Side-chain changes in a minibinder against a Nocardia ketosteroid isomerase family protein

The target was a ketosteroid isomerase family protein from an unclassified Nocardia, possibly a single domain of it.

Target sequence: MSATPHRERDLEAVRFQRSRGRSFTTLYFAQLTARQSTLELWYAEDAQLTVGDTPYVGTTAIFEQLVRFPQAGYNVNAIDVQSDIASSTLLRATGNLMLDGTPDARPFETSFTLNSSSMIADQTFQGI

Starting binder, the first template: MKKELEDFIRDKIKIIKKLIKAIDKIIKNNGNNPEDRKIILKYIIQLILNLADILEVIKEIKKQ

A model of the two together, with the target as the first chain:
């Protein structure tokens, strides 16, 4: 019995989820850097964002904290997606951000828990 | 073979149907005030996110 077809399906699934995660984070950071108020609507009603060790609960509180982030460009270097395709998704994005007016990159990490409707139910953000 | 992707699409279609129904209900009851417009926009954002997932399936199928 060859494991090649099973391994190919596993690799295809990983590539699919990574591509999905890349598309999500590309749109997310475009909204964040533009301070688009519609970004508030990506979050589930009772979602939680944790920045460092500080939680913010609810879409309004979350967006108010997001716009308090310093202006920066975000370069996502790696996407890791874990979960069943048909259920909730854990998406981890790591990379570097560059604060406006500085030449140095700073590492960042954010993790999203997406519910079955692809809304953000939970998020952590480190490095900002 | 494509069963997992078909199940994924089917689940997304269910969500999209519920979102469209919710929007229609708001329009029928009273869709003209600012609060209802914000709720409709929220549902439209959810539609876009779930449609983007379906688009990722189409891109995956094209690679095969």
């Amino acid at each position: 019995m060859s494991a090649t077809p099973h391994r190919e399906r596993d690799l295809e699934a990983v590539r699919f989820q990574r591509s999905r995660g890349r598309s999500f984070t590309t749109l997310y950071f475009a909204q964040l850097t533009a301070r688009q108020s519609t970004l508030e609507l990506w979050y589930a009603e009772d979602a939680q964002l944790t920045v460092g060790d500080t939680p913010y609960v609810g879409t309004t509180a979350i967006f108010e904290q997001l716009v308090r982030f310093p202006q920066a460009g975000y370069n996502v270097n790696a996407i890791d997606v874990q979960s069943d395709i048909a259920s909730s998704t854990l998406l981890r994005a790591t990379g570097n951000l560059m604060l406006d007016g500085t030449p140095d990159a700073r590492p960042f990490e954010t993790s999203f828990t997406l519910n079955s409707s692809s809304m953000i139910a939970d998020q952590t953000f480190q490095g900002i | 073979m494509k069963k997992e992707l078909e199940d994924f699409i089917r689940d997304k279609i269910k969500i999209i149907k519920k979102l469209i129904k919710a929007i229609d209900k708001i329009i029928k009851n009273n869709g003209n005030n600012p609060e209802d417009r914000k709720i409709i926009l929220k549902y439209i954002i959810q539609l876009i996110l779930n449609l983007a997932d379906i688009l990722e399936v189409i891109k995956e199928i094209k690679k095969q």

All structures and binding outcomes below were computed, and none was confirmed by experiment.

Mutant 1. F8E replaced Phe8, in the binder's first helix, which lay against target Phe16, Arg20 and Ile85. The change was likely a setback. No reliable binding mode emerged, and the template was kept. Glutamate might have paired with the arginine, but it probably could not replace an aromatic ring against the two nonpolar side chains.

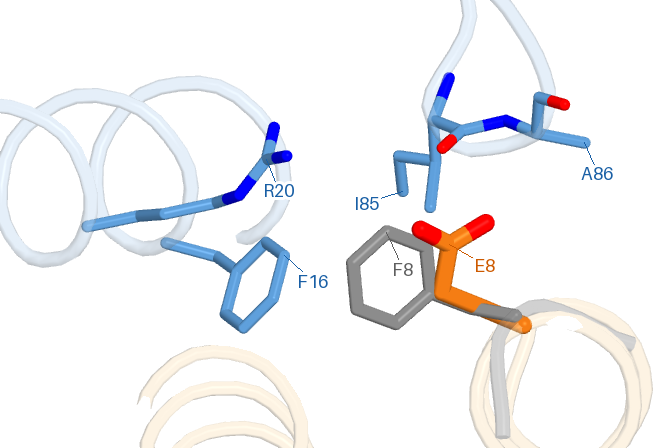
F8E overlaid on the template's pose near target Phe16, Arg20 and Ile85, with the old side chain gray, the new one orange and target residues blue. The close-ups each come from a single predicted structure, whose polar contacts are dashed; only those that persist from model to model count as bonds in the text.

Mutant 2. F8L+I15T altered the same phenylalanine and binder Ile15, which grazed target Ser116 and Ser117. The variant was predicted to bind the target worse. It could not be placed with confidence and was dropped. Leucine may have covered the patch less fully than the ring, or threonine may have weakened the helix, but the two effects were not separated.

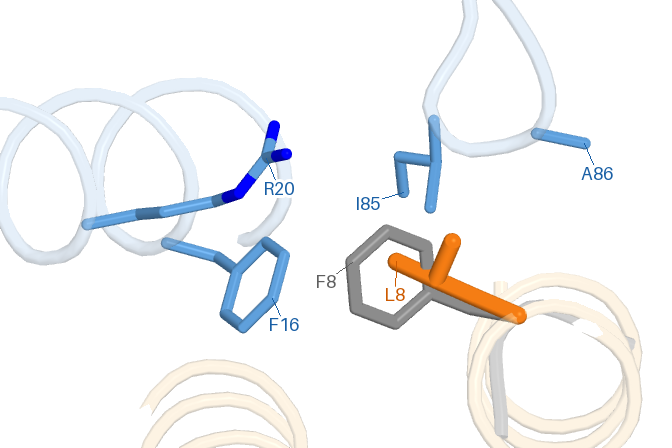
F8L overlaid on the template's pose near target Phe16, Arg20 and Ile85.

Mutant 3. K12S+V57L changed a residue in each binder helix. Lys12 hydrogen-bonded to target Ser118 and the Ser116 backbone, close to the like-charged Arg20, while Val57 rested on target Phe16. The predicted interaction was weaker than the template's. The mutant had no dependable pose and was discarded. Serine was presumably too short to reach the lysine's partners, although crowding by leucine was also possible.

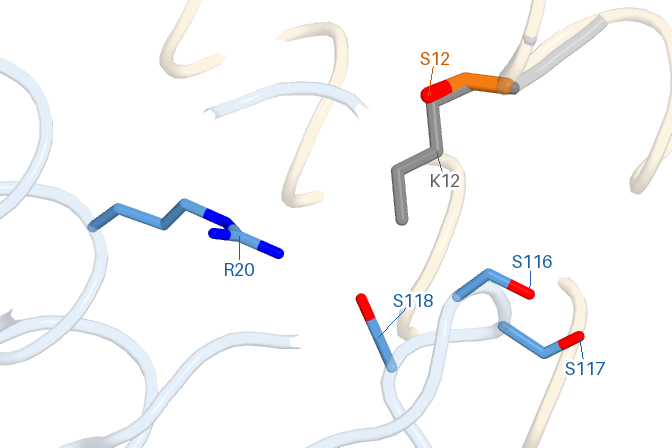
K12S overlaid on the template's pose near target Arg20, Ser116 and Ser118.

Mutant 4. L49V shortened Leu49, in the binder's second helix, which contacted target Trp42 and Ser118. After the change, the predicted affinity was lower. The binding mode became uncertain, and leucine was retained. Valine has less reach and suits helices less well, so it may have left a gap beside the tryptophan.

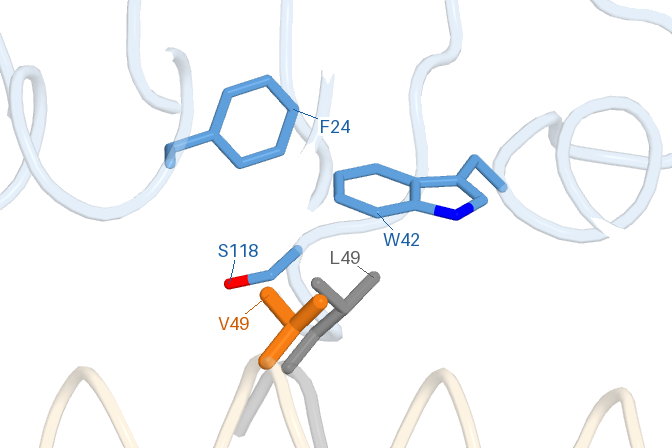
L49V with target Phe24, Trp42 and Ser118.

Mutant 5. D11A removed a charge from the binder's first helix, where Asp11 had no lasting contact with the target. No net effect on binding was predicted. Alanine made no steady contact either, suggesting that the position lay outside the interface. The template was unchanged.

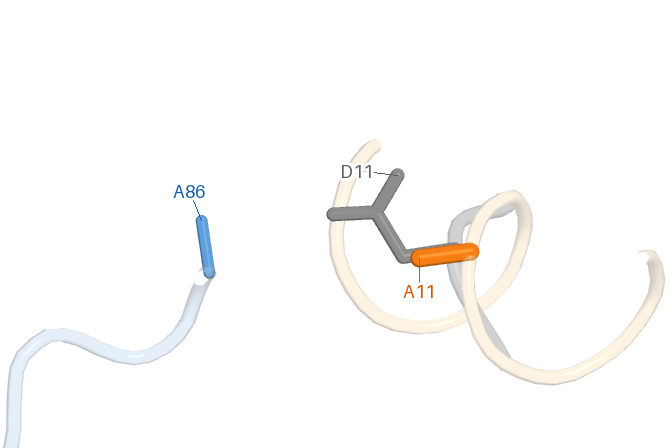
D11A with target Ala86.

Mutant 6. L49F put an aromatic ring in place of the binder leucine that met target Trp42 and Ser118. The modelled complex was weaker. No convincing pose was found, and the change was not kept. Since both a smaller and a larger side chain had fared worse, this site appeared to select for the shape of leucine as well as its hydrophobicity.

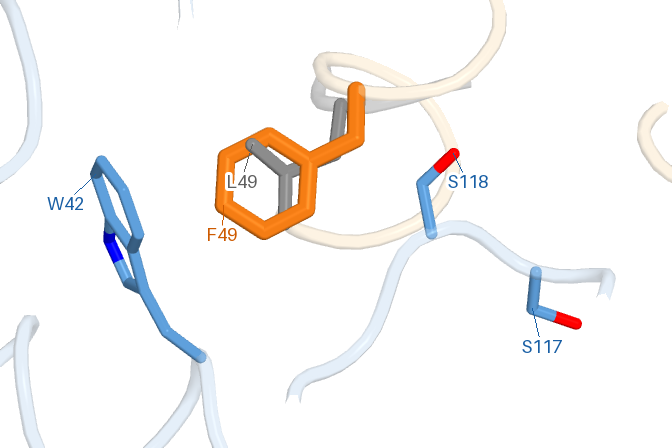
L49F with target Trp42, Ser117 and Ser118.

Mutant 7. M1L changed the binder's N-terminal residue, which had no stable hold on the target. This was likely an improvement, and the mutant became the template. Leu1 settled against Arg9, Glu12 and Ala13 on a target helix. Its branched, less flexible side chain may have anchored the terminus on alanine and the aliphatic parts of the charged residues.

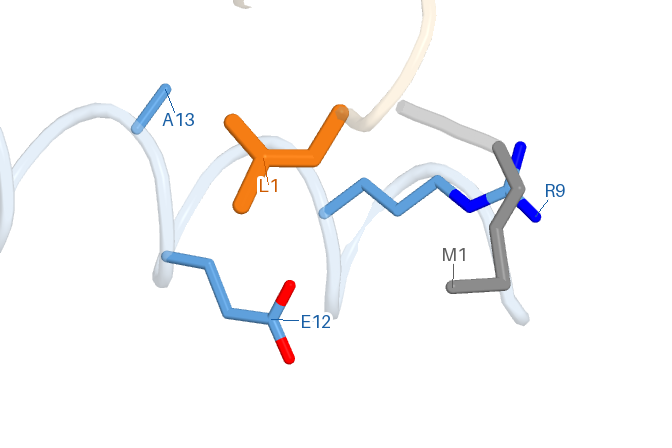
M1L near target Arg9, Glu12 and Ala13, with the previous binder overlaid on the new pose.

Mutant 8. E60A+K63R altered the end of the binder's second helix, where Glu60 lay on target Phe16 and Lys63 had no steady partner. The variant was predicted to bind better and was adopted as the template. Ala60 only brushed target Glu12 and Phe16, while Arg63 formed a salt bridge with Glu12. Removing a nearby negative charge and supplying a positive partner could each have suited that glutamate, and neither change was tested alone.

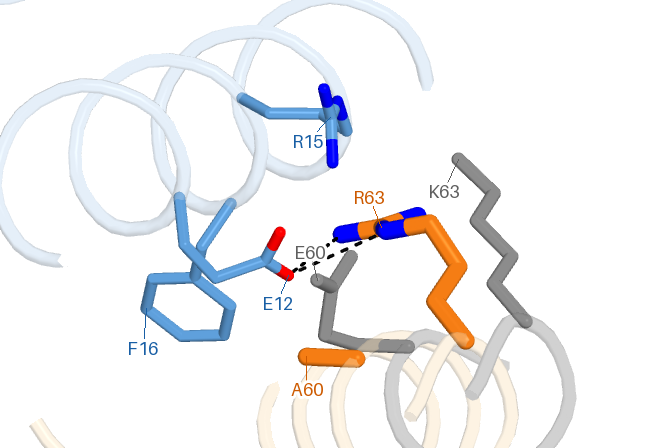
E60A+K63R with target Glu12, Arg15 and Phe16.

Mutant 9. E56H replaced binder Glu56, which lay along target Phe16, Ser19 and Arg20 and hydrogen-bonded to Ser19 and Ser23. The computed interaction was far weaker than the template's. No trustworthy pose remained, and glutamate was kept. A bulky, mostly neutral imidazole was probably a poor substitute for a carboxylate between two serines and next to an arginine.

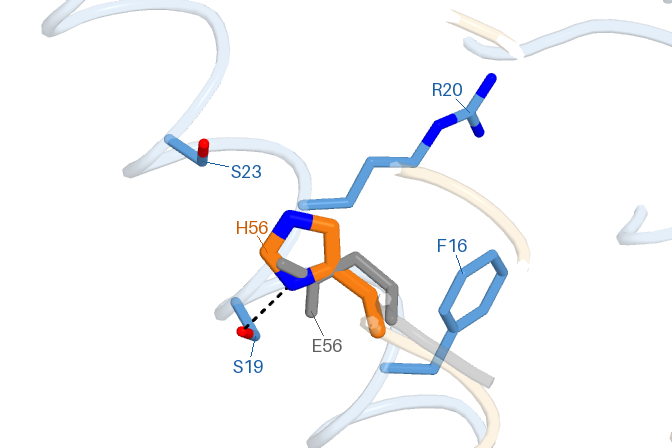
E56H with target Phe16, Ser19, Arg20 and Ser23.

Mutant 10. K59H changed binder Lys59, a hydrogen-bond donor to target Ser19. The expected affinity was much lower afterwards. The binder could not be reliably positioned, and the template stood. Histidine may have lacked the length and flexibility to reach the serine, although one hydrogen bond hardly accounted for so large a loss.

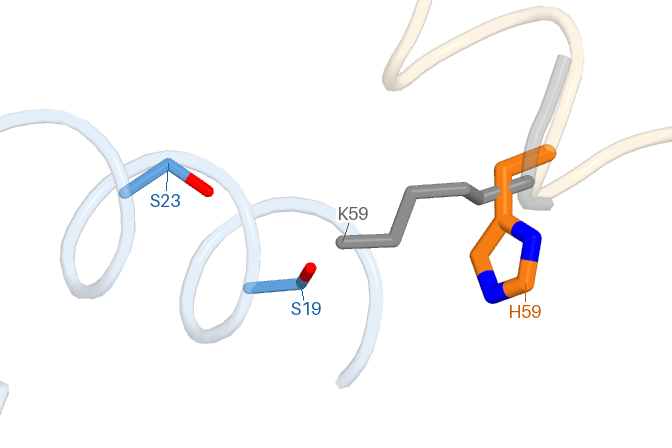
K59H with target Ser19 and Ser23.

Mutant 11. L1M restored methionine at the binder's N terminus, where Leu1 now touched target Glu12 and Ala13. Binding was predicted to be impaired, so leucine stayed. Met1 nevertheless reached target Arg9, Glu12, Ala13, Phe16 and Ile85, and binder Leu41 gained contact with target Thr38. These contacts did not explain the result, but it agreed with the preference for leucine in mutant 7.

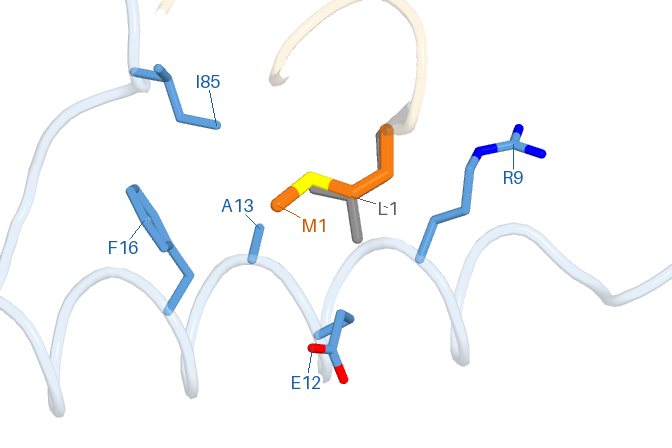
L1M with target Arg9, Glu12, Ala13, Phe16 and Ile85.

Mutant 12. E4Q neutralized Glu4, in the binder's first helix, which formed a salt bridge with target Arg9. The modelled complex was about as tight as before, and the change was not adopted. Gln4 lost the bridge and just reached target Ile85, while binder Lys42 paired with target Glu45. Either the original bridge contributed little or the new one offset its loss.

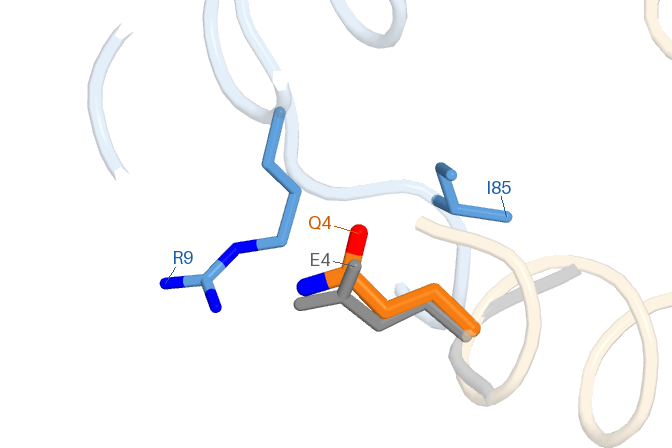
E4Q with target Arg9 and Ile85.

Mutant 13. I45V trimmed Ile45, in the binder's second helix, which sat against target Leu41 and Trp42. The change was likely neutral. Valine kept both contacts, so the extra carbon of isoleucine seemed dispensable on this hydrophobic surface. The template retained Ile45.

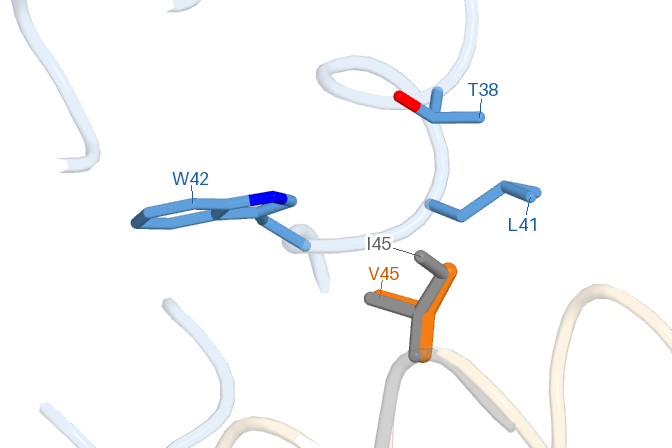
I45V with target Thr38, Leu41 and Trp42.

Mutant 14. I15V+E56K shortened binder Ile15, then in contact with target Ser117, and reversed the charge of binder Glu56, which engaged target Phe16, Ser19, Arg20 and Ser23. The variant was expected to bind far worse. It lacked a credible pose and was set aside. A lysine beside target Arg20 was the likelier cause, given the result with histidine, but a contribution from valine could not be excluded.

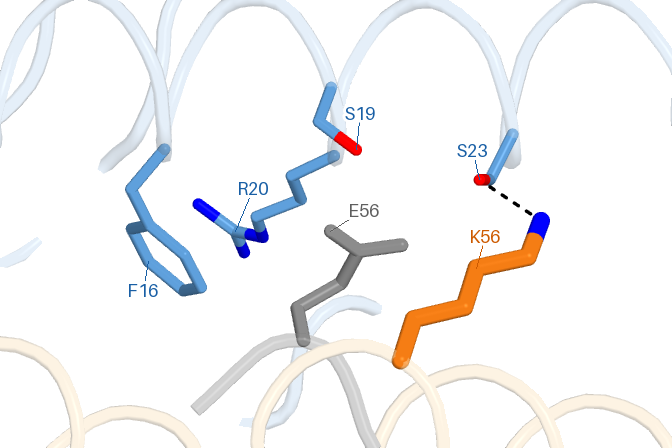
E56K with target Phe16, Ser19, Arg20 and Ser23.

Mutant 15. D53N+K59Y changed two polar residues of the binder's second helix. Asp53 lay against target Arg20, forming a salt bridge with it and a hydrogen bond with Ser118, and Lys59 bonded to target Ser19. The predicted interaction was much weaker than the template's. The pose was no longer well defined, and neither change was kept. Asparagine could not supply the charge for the bridge, but replacing Lys59 alone had already been very costly, so either change might have sufficed.

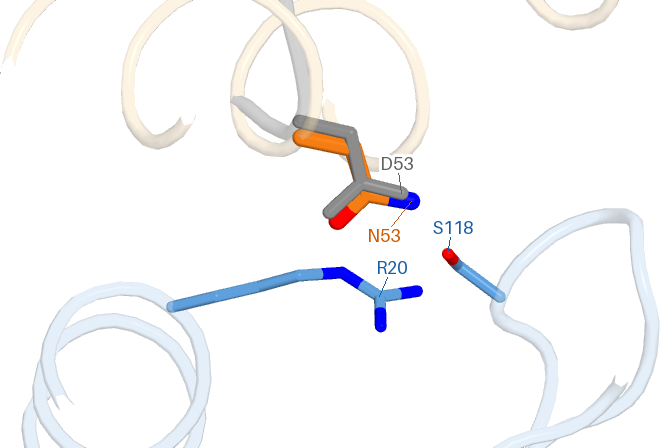
D53N overlaid on the template's pose near target Arg20 and Ser118.

Mutant 16. Q46I replaced Gln46, in the binder's second helix, which rested on Met119 in a target strand. The predicted affinity was higher after this change, and the mutant became the template. Ile46 contacted the same methionine. The gain probably came from offering that nonpolar side chain a hydrocarbon surface in place of a polar amide.

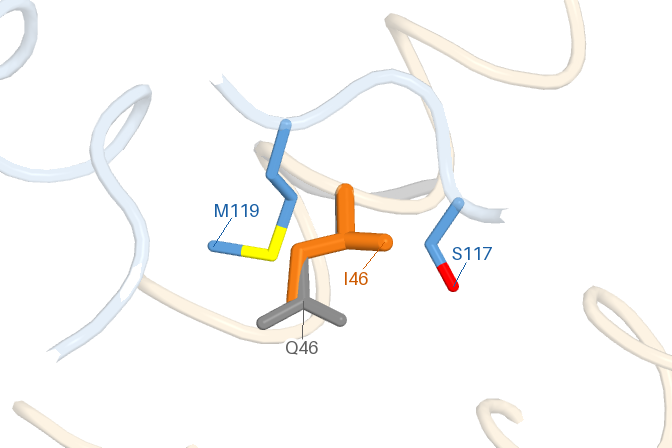
Q46I with target Ser117 and Met119.

Mutant 17. E56H was introduced into the Ile46 template, where binder Glu56 kept its contacts with target Phe16, Ser19, Arg20 and Ser23 and also hydrogen-bonded to the Arg20 backbone. A severe impairment of binding was predicted. The pose was again unresolved, and the change was rejected. Better packing farther along the helix apparently could not compensate for losing the carboxylate.

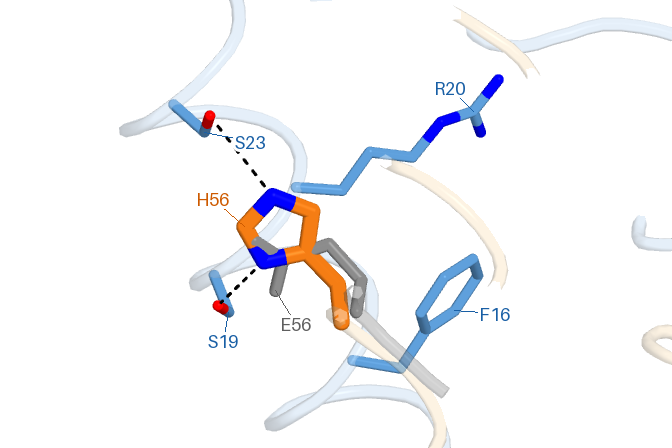
E56H in the Ile46 template, with target Phe16, Ser19, Arg20 and Ser23.

Mutant 18. A52M lengthened Ala52, in the binder's second helix, which had no consistent contact with the target. The modelled complex was tighter, and the change was carried forward. Met52 reached target Ser23 and Leu27, while binder Leu49 gained contact with target Phe24 and binder Phe8 with target Ile85. The long, flexible side chain probably covered surface beyond the reach of alanine and helped seat the binder.

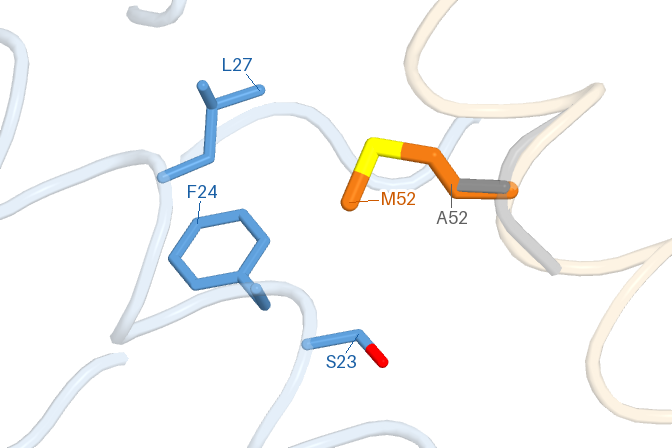
A52M with target Ser23, Phe24 and Leu27.

Mutant 19. E56H was made in the Met52 template, where binder Glu56 still touched target Phe16, Ser19 and Arg20 and hydrogen-bonded to both Ser19 and Ser23 and the Arg20 backbone. This was likely a major setback, and the template was retained. Here histidine did adopt a defined pose, keeping the packing and both serine bonds but not the backbone bond. Binder Leu1, Leu5 and Lys59 lost their contacts with target Ala13, Phe16 and Ser19, respectively. Across the variants at this position, hydrogen bonding to the serines thus seemed insufficient without the shape and negative charge of glutamate.

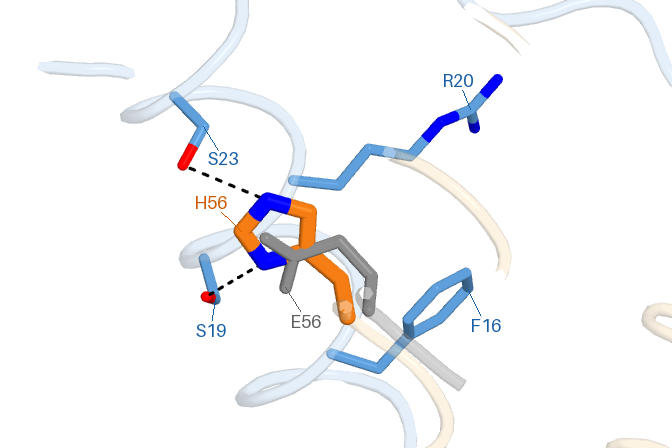
E56H in the Met52 template, with target Phe16, Ser19, Arg20 and Ser23.

The best design was mutant 18, carrying M1L+Q46I+A52M+E60A+K63R. Its interface was modelled with confidence, and it was predicted to bind far better than the starting binder.

Final sequence: LKKELEDFIRDKIKIIKKLIKAIDKIIKNNGNNPEDRKIILKYIIILILNLMDILEVIKAIKRQ

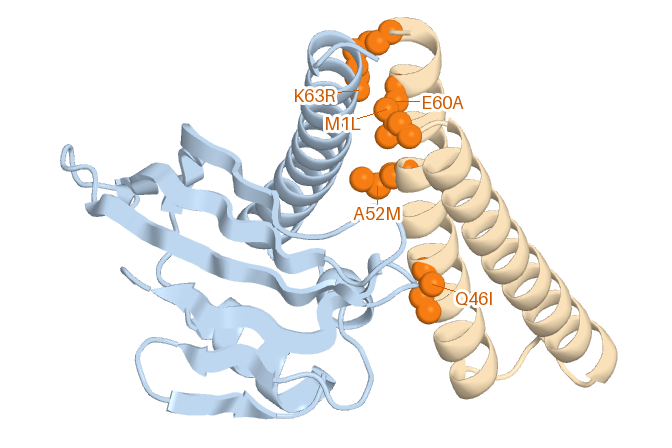
The final complex, with the target pale blue, the binder pale orange and side chains that differ from the start as orange spheres.

The predictions favored a polar core around target Ser19, Arg20, Ser23 and Ser118, served by glutamate at binder position 56, lysine at 59 and, on the less direct evidence of double mutants, aspartate at 53 and lysine at 12. Around it they favored fitted nonpolar side chains: Phe8 on target Phe16 and Ile85, Leu49 on target Phe24 and Trp42, Ile46 on target Met119, Met52 toward target Leu27, and Leu1 on target Glu12 and Ala13. Ala60 with Arg63 was also preferred, although the salt bridge to target Glu12 was not among the final design's steady contacts. Position 45 accepted isoleucine or valine, and the charges at 4 and 11 appeared dispensable. The predictions argued against removing or reversing the acidic charges near target Arg20, placing a ring at 56 or 59, replacing the ring at 8, and making residue 49 smaller or larger.